The target is a MarR family transcriptional regulator from Croceicoccus.

Target sequence: MDNNFAYLATDIGRLFRKRLDCAARPIGVTGAQLRVLLYLDRKPGANQVTLASFLEVEPITAGRMIDRMVAAELVERRADPEDRRAWLLFATAKGDELLARMGGQVEDMLDLALDGLSVDERNALISLLDRVRCNLLMEPETVEARHG

Starting minibinder sequence: MSEEEMYFLFRNAADDLRYYARGLEYDPSEREAIRYQVERVRRMVERSEDPEKYERELELAERFAEEGDADALEEFLEEVEELREEIKEERRRR

Predicted starting complex, target first:
Amino acid sequence: MDNNFAYLATDIGRLFRKRLDCAARPIGVTGAQLRVLLYLDRKPGANQVTLASFLEVEPITAGRMIDRMVAAELVERRADPEDRRAWLLFATAKGDELLARMGGQVEDMLDLALDGLSVDERNALISLLDRVRCNLLMEPETVEARHG
Amino acid sequence: MSEEEMYFLFRNAADDLRYYARGLEYDPSEREAIRYQVERVRRMVERSEDPEKYERELELAERFAEEGDADALEEFLEEVEELREEIKEERRRR
Repeated sequence: MDNNFAYLATDIGRLFRKRLDCAARPIGVTGAQLRVLLYLDRKPGANQVTLASFLEVEPITAGRMIDRMVAAELVERRADPEDRRAWLLFATAKGDELLARMGGQVEDMLDLALDGLSVDERNALISLLDRVRCNLLMEPETVEARHG
Repeated sequence: MSEEEMYFLFRNAADDLRYYARGLEYDPSEREAIRYQVERVRRMVERSEDPEKYERELELAERFAEEGDADALEEFLEEVEELREEIKEERRRR
């Protein structure tokens, strides 16, 4: 049971990434760049290390990608007021406009993935996935204490 | 930005605000993400072809960000769905 969920979640993530790669091609960005913009849309102000972890690449690889996106004016860096050695990452207006242009393709992909689910089922699925996400964000010691 | 692009901006914002609202119990810094997101929407509305068209949606999002008004968030989501229906109607005309 538990392994089946973890396997499905991982495979669904892979399948979405594959479709995002295809969606990015016509507008001249890579799937990875599109995922960066989607991530920063949800998590504005993320630092580069956190972004690298999300992309599952080494920090230096993420840094080179971010440098290219800054040069393309899709992403900007802002100084972290709480850590002078760190940069906070944000999508630019150009990056936001690029995401908006892709909105129809992303909506079509989600309609395909959720086909056959009622509105109530879609809402319930999202709520359950978010609960699972929140559980995974907890520290292991905190989770064990709750079960104790 | 076109009306279709503005709809997808609002759709993304609605998804993000819903996501942050669910996360507030575990991470109070989500209030800063909410405020940032609503300010970004305000700036994009000001850059749109018809900012006055989106005044209601923006007011609701700002009330949620400033006051934590859950009813304002739900009304915002309803207004975004109305924008979707407008875009669907326009697509049929093309």

Every structure and every change in binding described here is computed rather than measured.

## Trial 1: Y19K

For the binder carrying Y19K, predicted association with the target is strongly disfavored relative to the parent sequence, meaning the best design so far. Binder Tyr19, in helix 1, lies against target Arg42, Lys43 and Arg133 and hydrogen-bonds to Arg133. The variant cannot be placed reliably on the target, but a lysine would plausibly be repelled by these positive neighbors. Tyr19 stays.

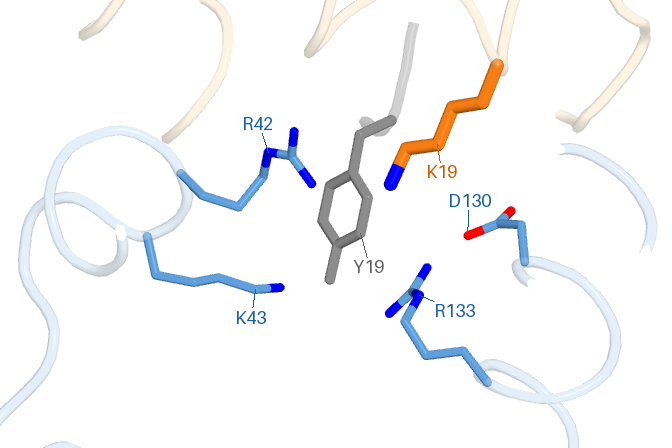
Y19K, laid onto the earlier design's pose, with the old side chain gray, the new one orange, and target Arg42, Lys43, Asp130 and Arg133 blue. In every panel, a dashed line is a polar contact in that particular model; a bond that most other predictions lack is treated as absent in the text.

## Trial 2: Y26D

Predicted affinity after Y26D stands about level with that of the parent sequence. Binder Tyr26, in helix 1, touches target Cys134, whereas aspartate finds no lasting partner. Binder Tyr19 also stops resting against target Arg133. These contacts appear to contribute little, and the replacement is not kept.

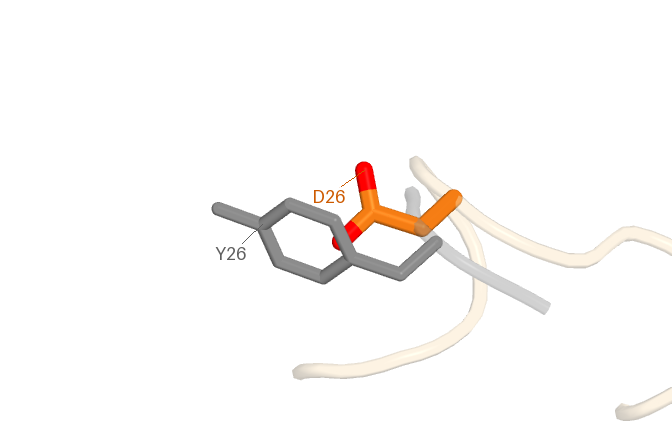
Y26D, with the old binder laid onto the new pose and no target residue close enough to draw.

## Trial 3: D16E and Y36D

Set against the parent sequence, the D16E/Y36D variant is predicted to bind far more weakly. Binder Asp16 forms a salt bridge with target Arg42, close to target Asp41, while binder Tyr36, in helix 2, covers target Pro44 and Phe90. No dependable complex emerges for the variant. Aspartate probably suits that nonpolar patch poorly, though the longer glutamate could also be responsible. Both are dropped.

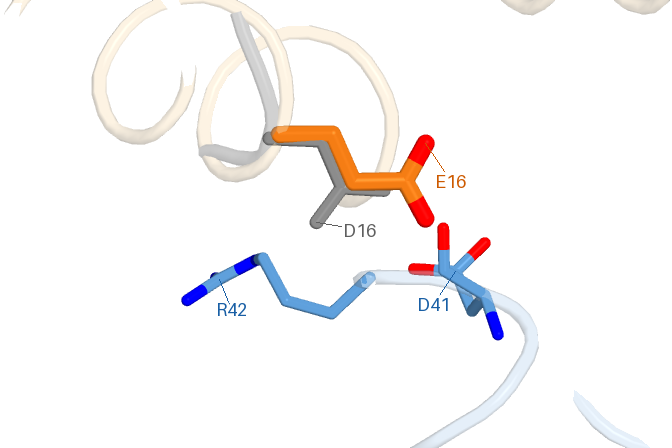
D16E, laid onto the earlier design's pose, with target Asp41 and Arg42.

## Trial 4: Y36F and R84K

With Y36F and R84K, modelled association is strongly disfavored relative to the parent sequence. Phenylalanine removes the hydroxyl from the ring that meets target Pro44 and Phe90. Lysine shortens the reach of binder Arg84, in helix 4, which pairs with target Glu107. Both replacements look conservative, and with the variant's placement uncertain, neither can be singled out. Neither is kept.

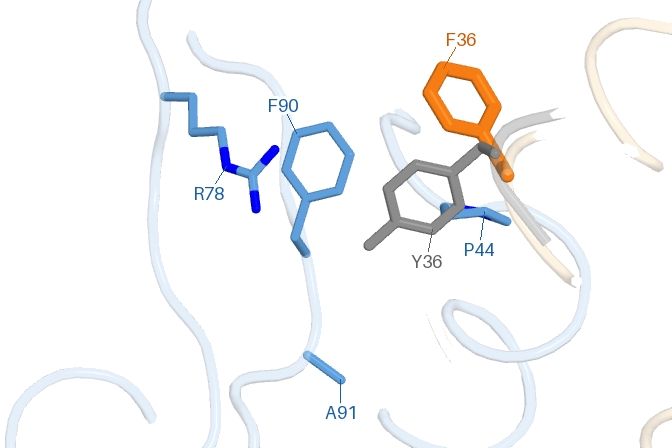
Y36F with target Pro44, Arg78, Phe90 and Ala91.

## Trial 5: R40S

Computed affinity after R40S stands far below that of the parent sequence. Binder Arg40, in helix 2, forms salt bridges with target Asp41 and Asp96. The variant has no well-defined binding position, but a short, neutral serine presumably can neither span these carboxylates nor offset their charge. Arg40 stays.

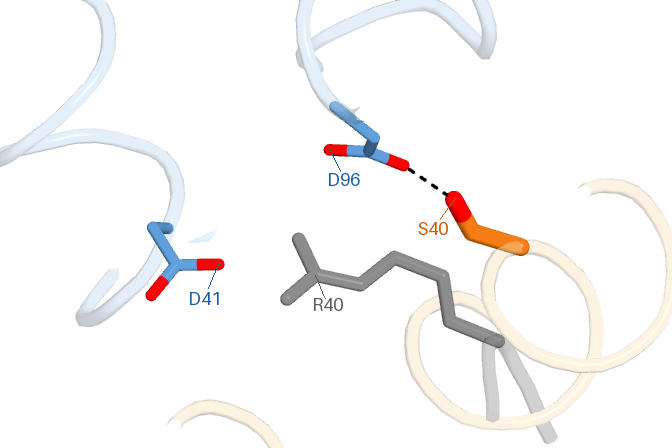
R40S with target Asp41 and Asp96.

## Trial 6: F8S

Compared with the parent sequence, the F8S variant is expected to bind much more weakly. Binder Phe8, in helix 1, rests on a target helix at Ala100, Gly103, Gly104 and Glu107. Glycines leave a shallow, open surface that a flat ring can cover. Serine is probably too small to do so, although the variant's contacts are unresolved. It is discarded.

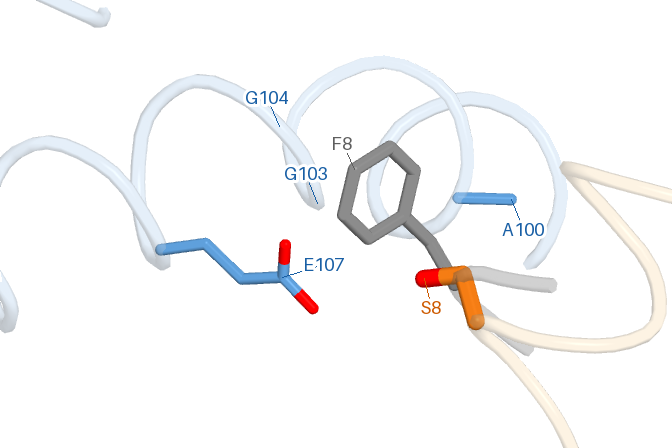
F8S with target Ala100, Gly103, Gly104 and Glu107.

## Trial 7: Y7N

For the binder carrying Y7N, predicted association is disfavored relative to the parent sequence. Binder Tyr7 hydrogen-bonds to target Glu107. Asparagine can also donate a hydrogen bond but may fall short of this partner, a tentative explanation because the variant has no trustworthy placement. Tyr7 stays.

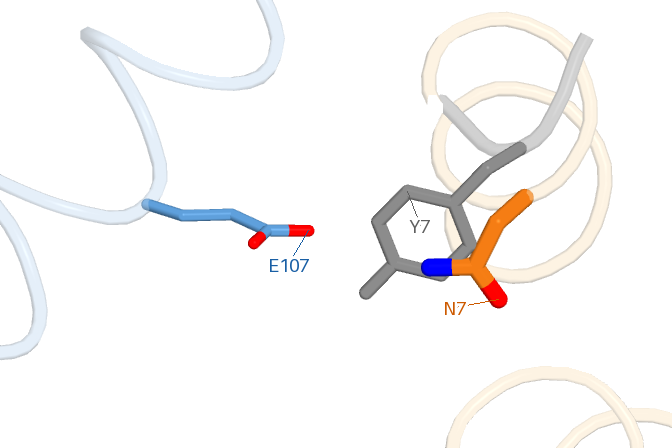
Y7N with target Glu107.

## Trial 8: A33Y

Predicted affinity after A33Y stands above that of the parent sequence. Binder Ala33, in helix 2, makes no persistent target contact, while tyrosine reaches target Lys43 and Pro44. The gain probably comes from burying the ring against the proline and the hydrocarbon portion of the lysine. A33Y enters the parent sequence.

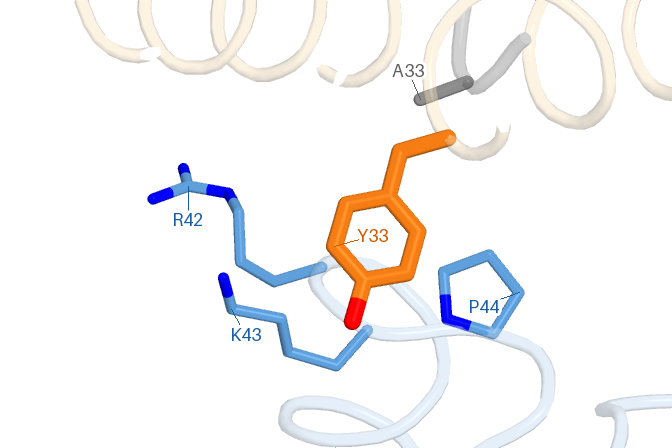
A33Y with target Arg42, Lys43 and Pro44.

## Trial 9: E3M

Against the new parent sequence, the E3M variant is modelled to bind more weakly. Neither glutamate nor methionine at this helix 1 position engages the target steadily, and binder Arg47 even gains a contact with target Ala93. The contacts do not explain the loss. Binder Glu3 stays.

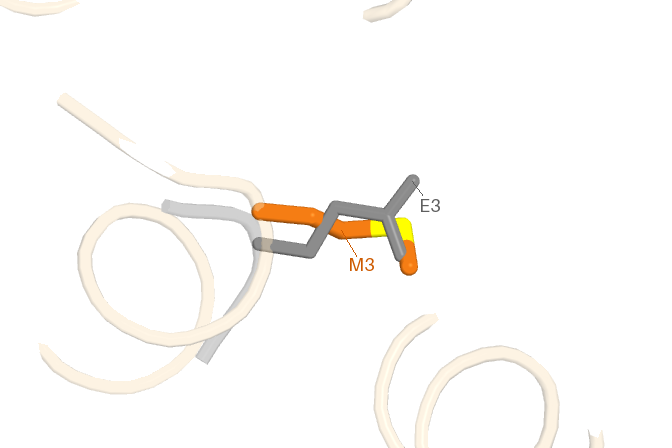
E3M, with no target residue near enough to draw.

## Trial 10: S2G and E5P

With S2G and E5P, computed association is favored over that of the parent sequence. Binder position 2, in a loop, has no stable partner before or after. Binder Glu5 touches target Arg101, and proline meets both Arg101 and Ala100.

Elsewhere, binder Met1 gains target Ala100 and binder Arg47 gains target Ala93, while binder Tyr19, Arg22 and Tyr26 lose their packing with target Arg133, Asp130 and Cys134, respectively. Proline is often tolerated near the start of a helix and may supply a compact nonpolar surface here, but its effect cannot be separated from the glycine's. Both are carried forward.

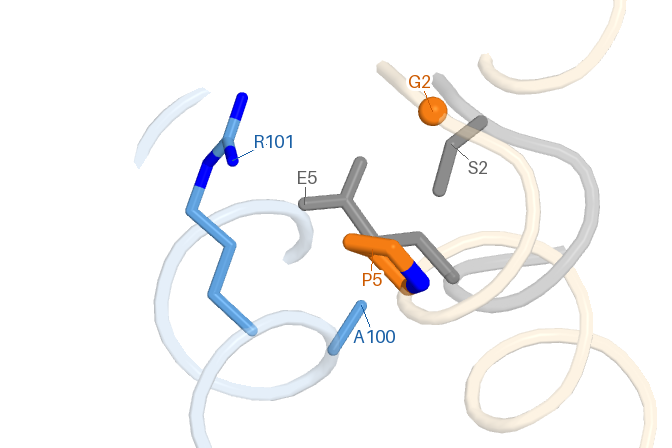
E5P and S2G with target Ala100 and Arg101.

## Trial 11: F8R and Y36M

Modelled affinity after F8R and Y36M stands far below that of the parent sequence. The binder gives up the ring over target Gly103 and Gly104 as well as the ring against target Pro44 and Phe90, and no convincing complex results. Flexible chains may cover these surfaces less well, though the loss cannot be apportioned. Both are dropped.

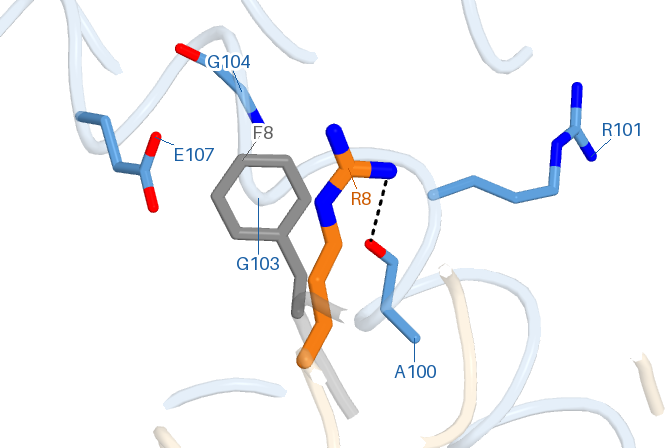
F8R with target Ala100, Arg101, Gly103, Gly104 and Glu107.

## Trial 12: R11S and Y20V

Relative to the parent sequence, the R11S/Y20V variant is predicted to bind far more weakly. Binder Arg11 only grazes target Gly103 and Glu107, whereas binder Tyr20 lies along target Arg42 and hydrogen-bonds to its backbone. Valine's side chain cannot make that bond, a plausible cause, but the variant's placement is uncertain and R11S may contribute. Neither is kept.

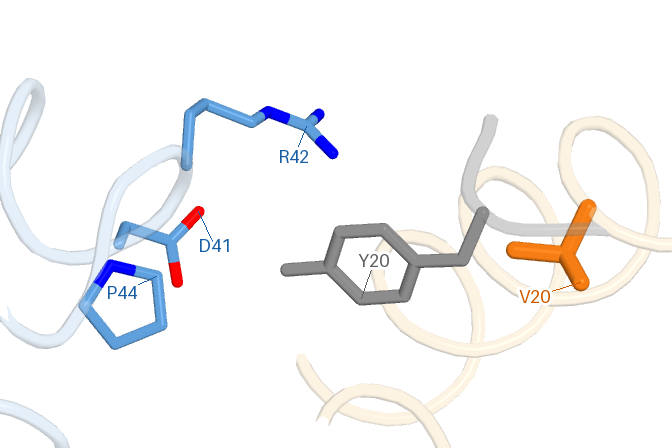
Y20V with target Asp41, Arg42 and Pro44.

## Trial 13: Y7W

For the binder carrying Y7W, predicted association is strongly disfavored relative to the parent sequence. Binder Tyr7 now only brushes target Glu107, and the variant yields no reliable arrangement, so contacts hardly account for so large a loss. Since the smaller asparagine also loses ground, tyrosine's particular size and shape may matter. Tyr7 stays.

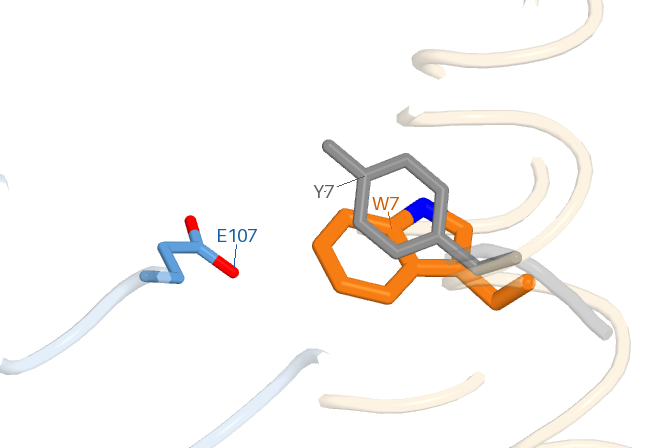
Y7W with target Glu107.

## Trial 14: F8Y

Computed affinity after F8Y stands above that of the parent sequence. Binder Tyr8 preserves the ring's contacts with target Ala100, Gly103, Gly104 and Glu107 and adds a hydrogen bond to Glu107. Unlike serine, tyrosine offers a hydroxyl while keeping the aromatic surface, which likely explains their opposite outcomes. F8Y is carried forward.

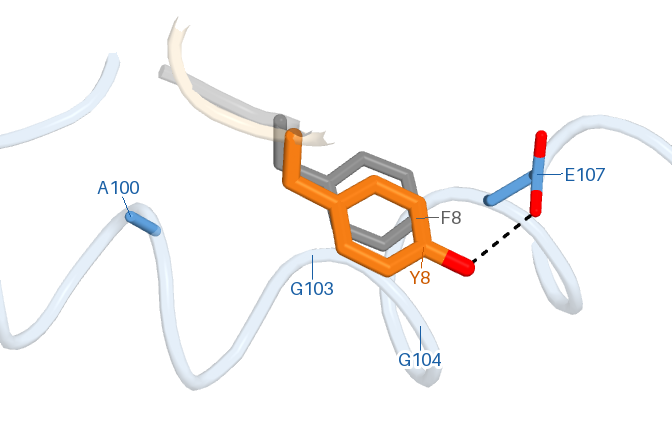
F8Y with target Ala100, Gly103, Gly104 and Glu107.

## Trial 15: D16N and R35E

Set against the parent sequence, the D16N/R35E variant is predicted to bind more tightly. Binder Asp16 pairs with target Arg42 at the price of sitting near the negative target Asp41. Neutral asparagine gives up the salt bridge, stays against Arg42, and hydrogen-bonds to both residues, including the backbone of Asp41.

Hydrogen bonds from binder Tyr19 to target Arg133 and from binder Gln37 to the target Asp41 backbone disappear. Binder position 35, in helix 2, has no lasting target contact in either form. Relief of repulsion at position 16 is a reasonable explanation, although the charge reversal at 35 could also count. Both are carried forward.

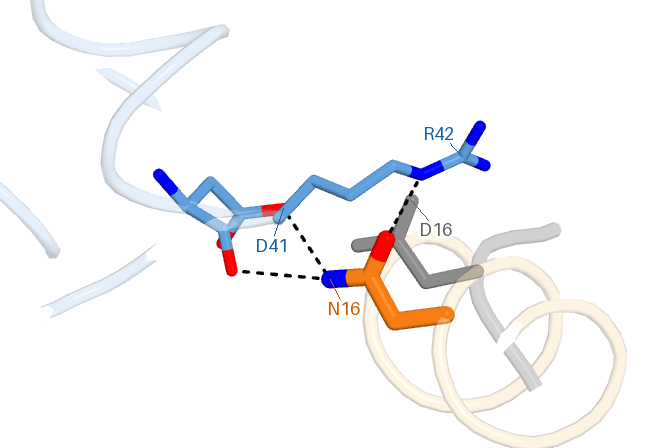
D16N with target Asp41 and Arg42.

## Trial 16: R91F

With R91F, modelled association is roughly on par with that of the parent sequence. Neither side chain at this helix 4 position holds a contact with the target, so the added ring seemingly has nothing to cover. The replacement is not kept.

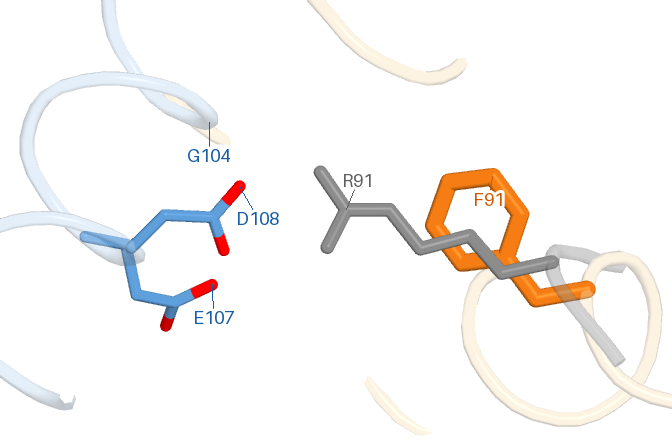
R91F with target Gly104, Glu107 and Asp108.

## Trial 17: E3M and Y36V

Predicted affinity after E3M and Y36V stands below that of the parent sequence. Binder Val36 still touches target Pro44 but loses Phe90, and binder Met3 again has no steady partner. Binder Arg40 loses its packing with target Asp96, while binder Arg43 gains target Ala93. Uncovering Phe90 may hurt, but E3M is unfavorable by itself in trial 9, so valine need not be the cause. Both are dropped.

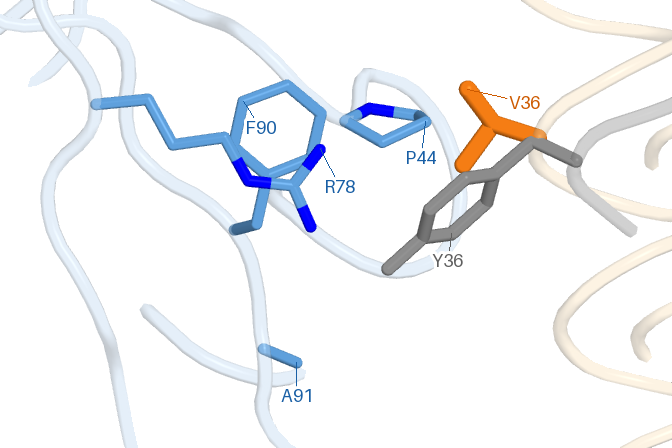
Y36V with target Pro44, Arg78, Phe90 and Ala91.

## Trial 18: G23K and A70L

The G23K/A70L variant and the parent sequence are expected to bind about equally well. Binder Gly23, in helix 1, has no regular target contact, and lysine brings a like charge near target Arg133. Binder position 70, in helix 4, remains out of contact. Any repulsion appears small or offset, and neither replacement is kept.

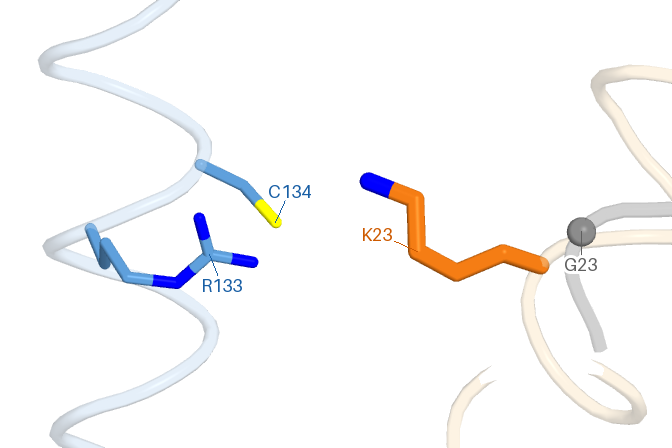
G23K with target Arg133 and Cys134.

## The resulting design

The best design overall carries S2G, E5P, F8Y, D16N, A33Y and R35E. It is predicted to bind far better than the starting sequence, and its interface is modelled with confidence.

Final sequence: MGEEPMYYLFRNAADNLRYYARGLEYDPSEREYIEYQVERVRRMVERSEDPEKYERELELAERFAEEGDADALEEFLEEVEELREEIKEERRRR

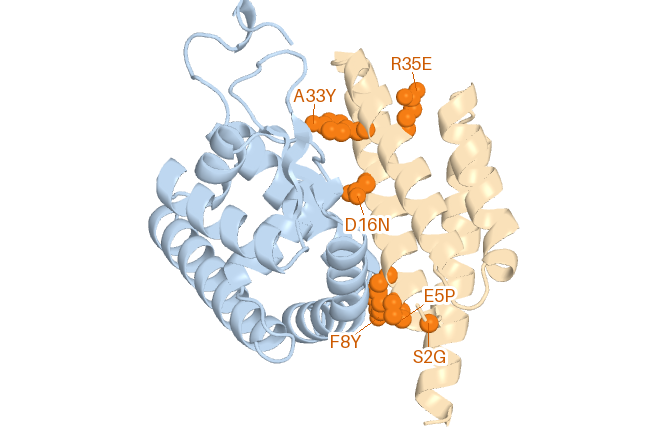
The whole final complex, with the target pale blue, the binder pale orange, and side chains that differ from the start as orange spheres.

## What this target wants

Along the target helix from Ala100 to Glu107, the predictions favor an aromatic ring at binder position 8, best a tyrosine that covers the glycines and bonds to Glu107. Binder Arg11 and Arg84 form salt bridges with that same glutamate. Nearby, binder Tyr7 is preferred to asparagine or tryptophan, and Gly2 and Pro5 are favored as a pair.

Around target Asp41 to Pro44, the favored binder has a neutral hydrogen-bonding Asn16, tested only alongside Glu35, and tyrosines at 19, 20, 33 and 36, the last also reaching target Phe90. Single replacements support 19 and 33, while the evidence for 20 and 36 comes from paired ones. Binder position 40 calls for a long, positive arginine between target Asp41 and Asp96.

The predictions argue against shrinking binder positions 8 or 40 to serine, putting lysine at 19 beside the target's basic residues, or placing methionine at 3. They favor keeping the interface rings and adding side chains that reach uncovered surface or a free hydrogen-bond partner.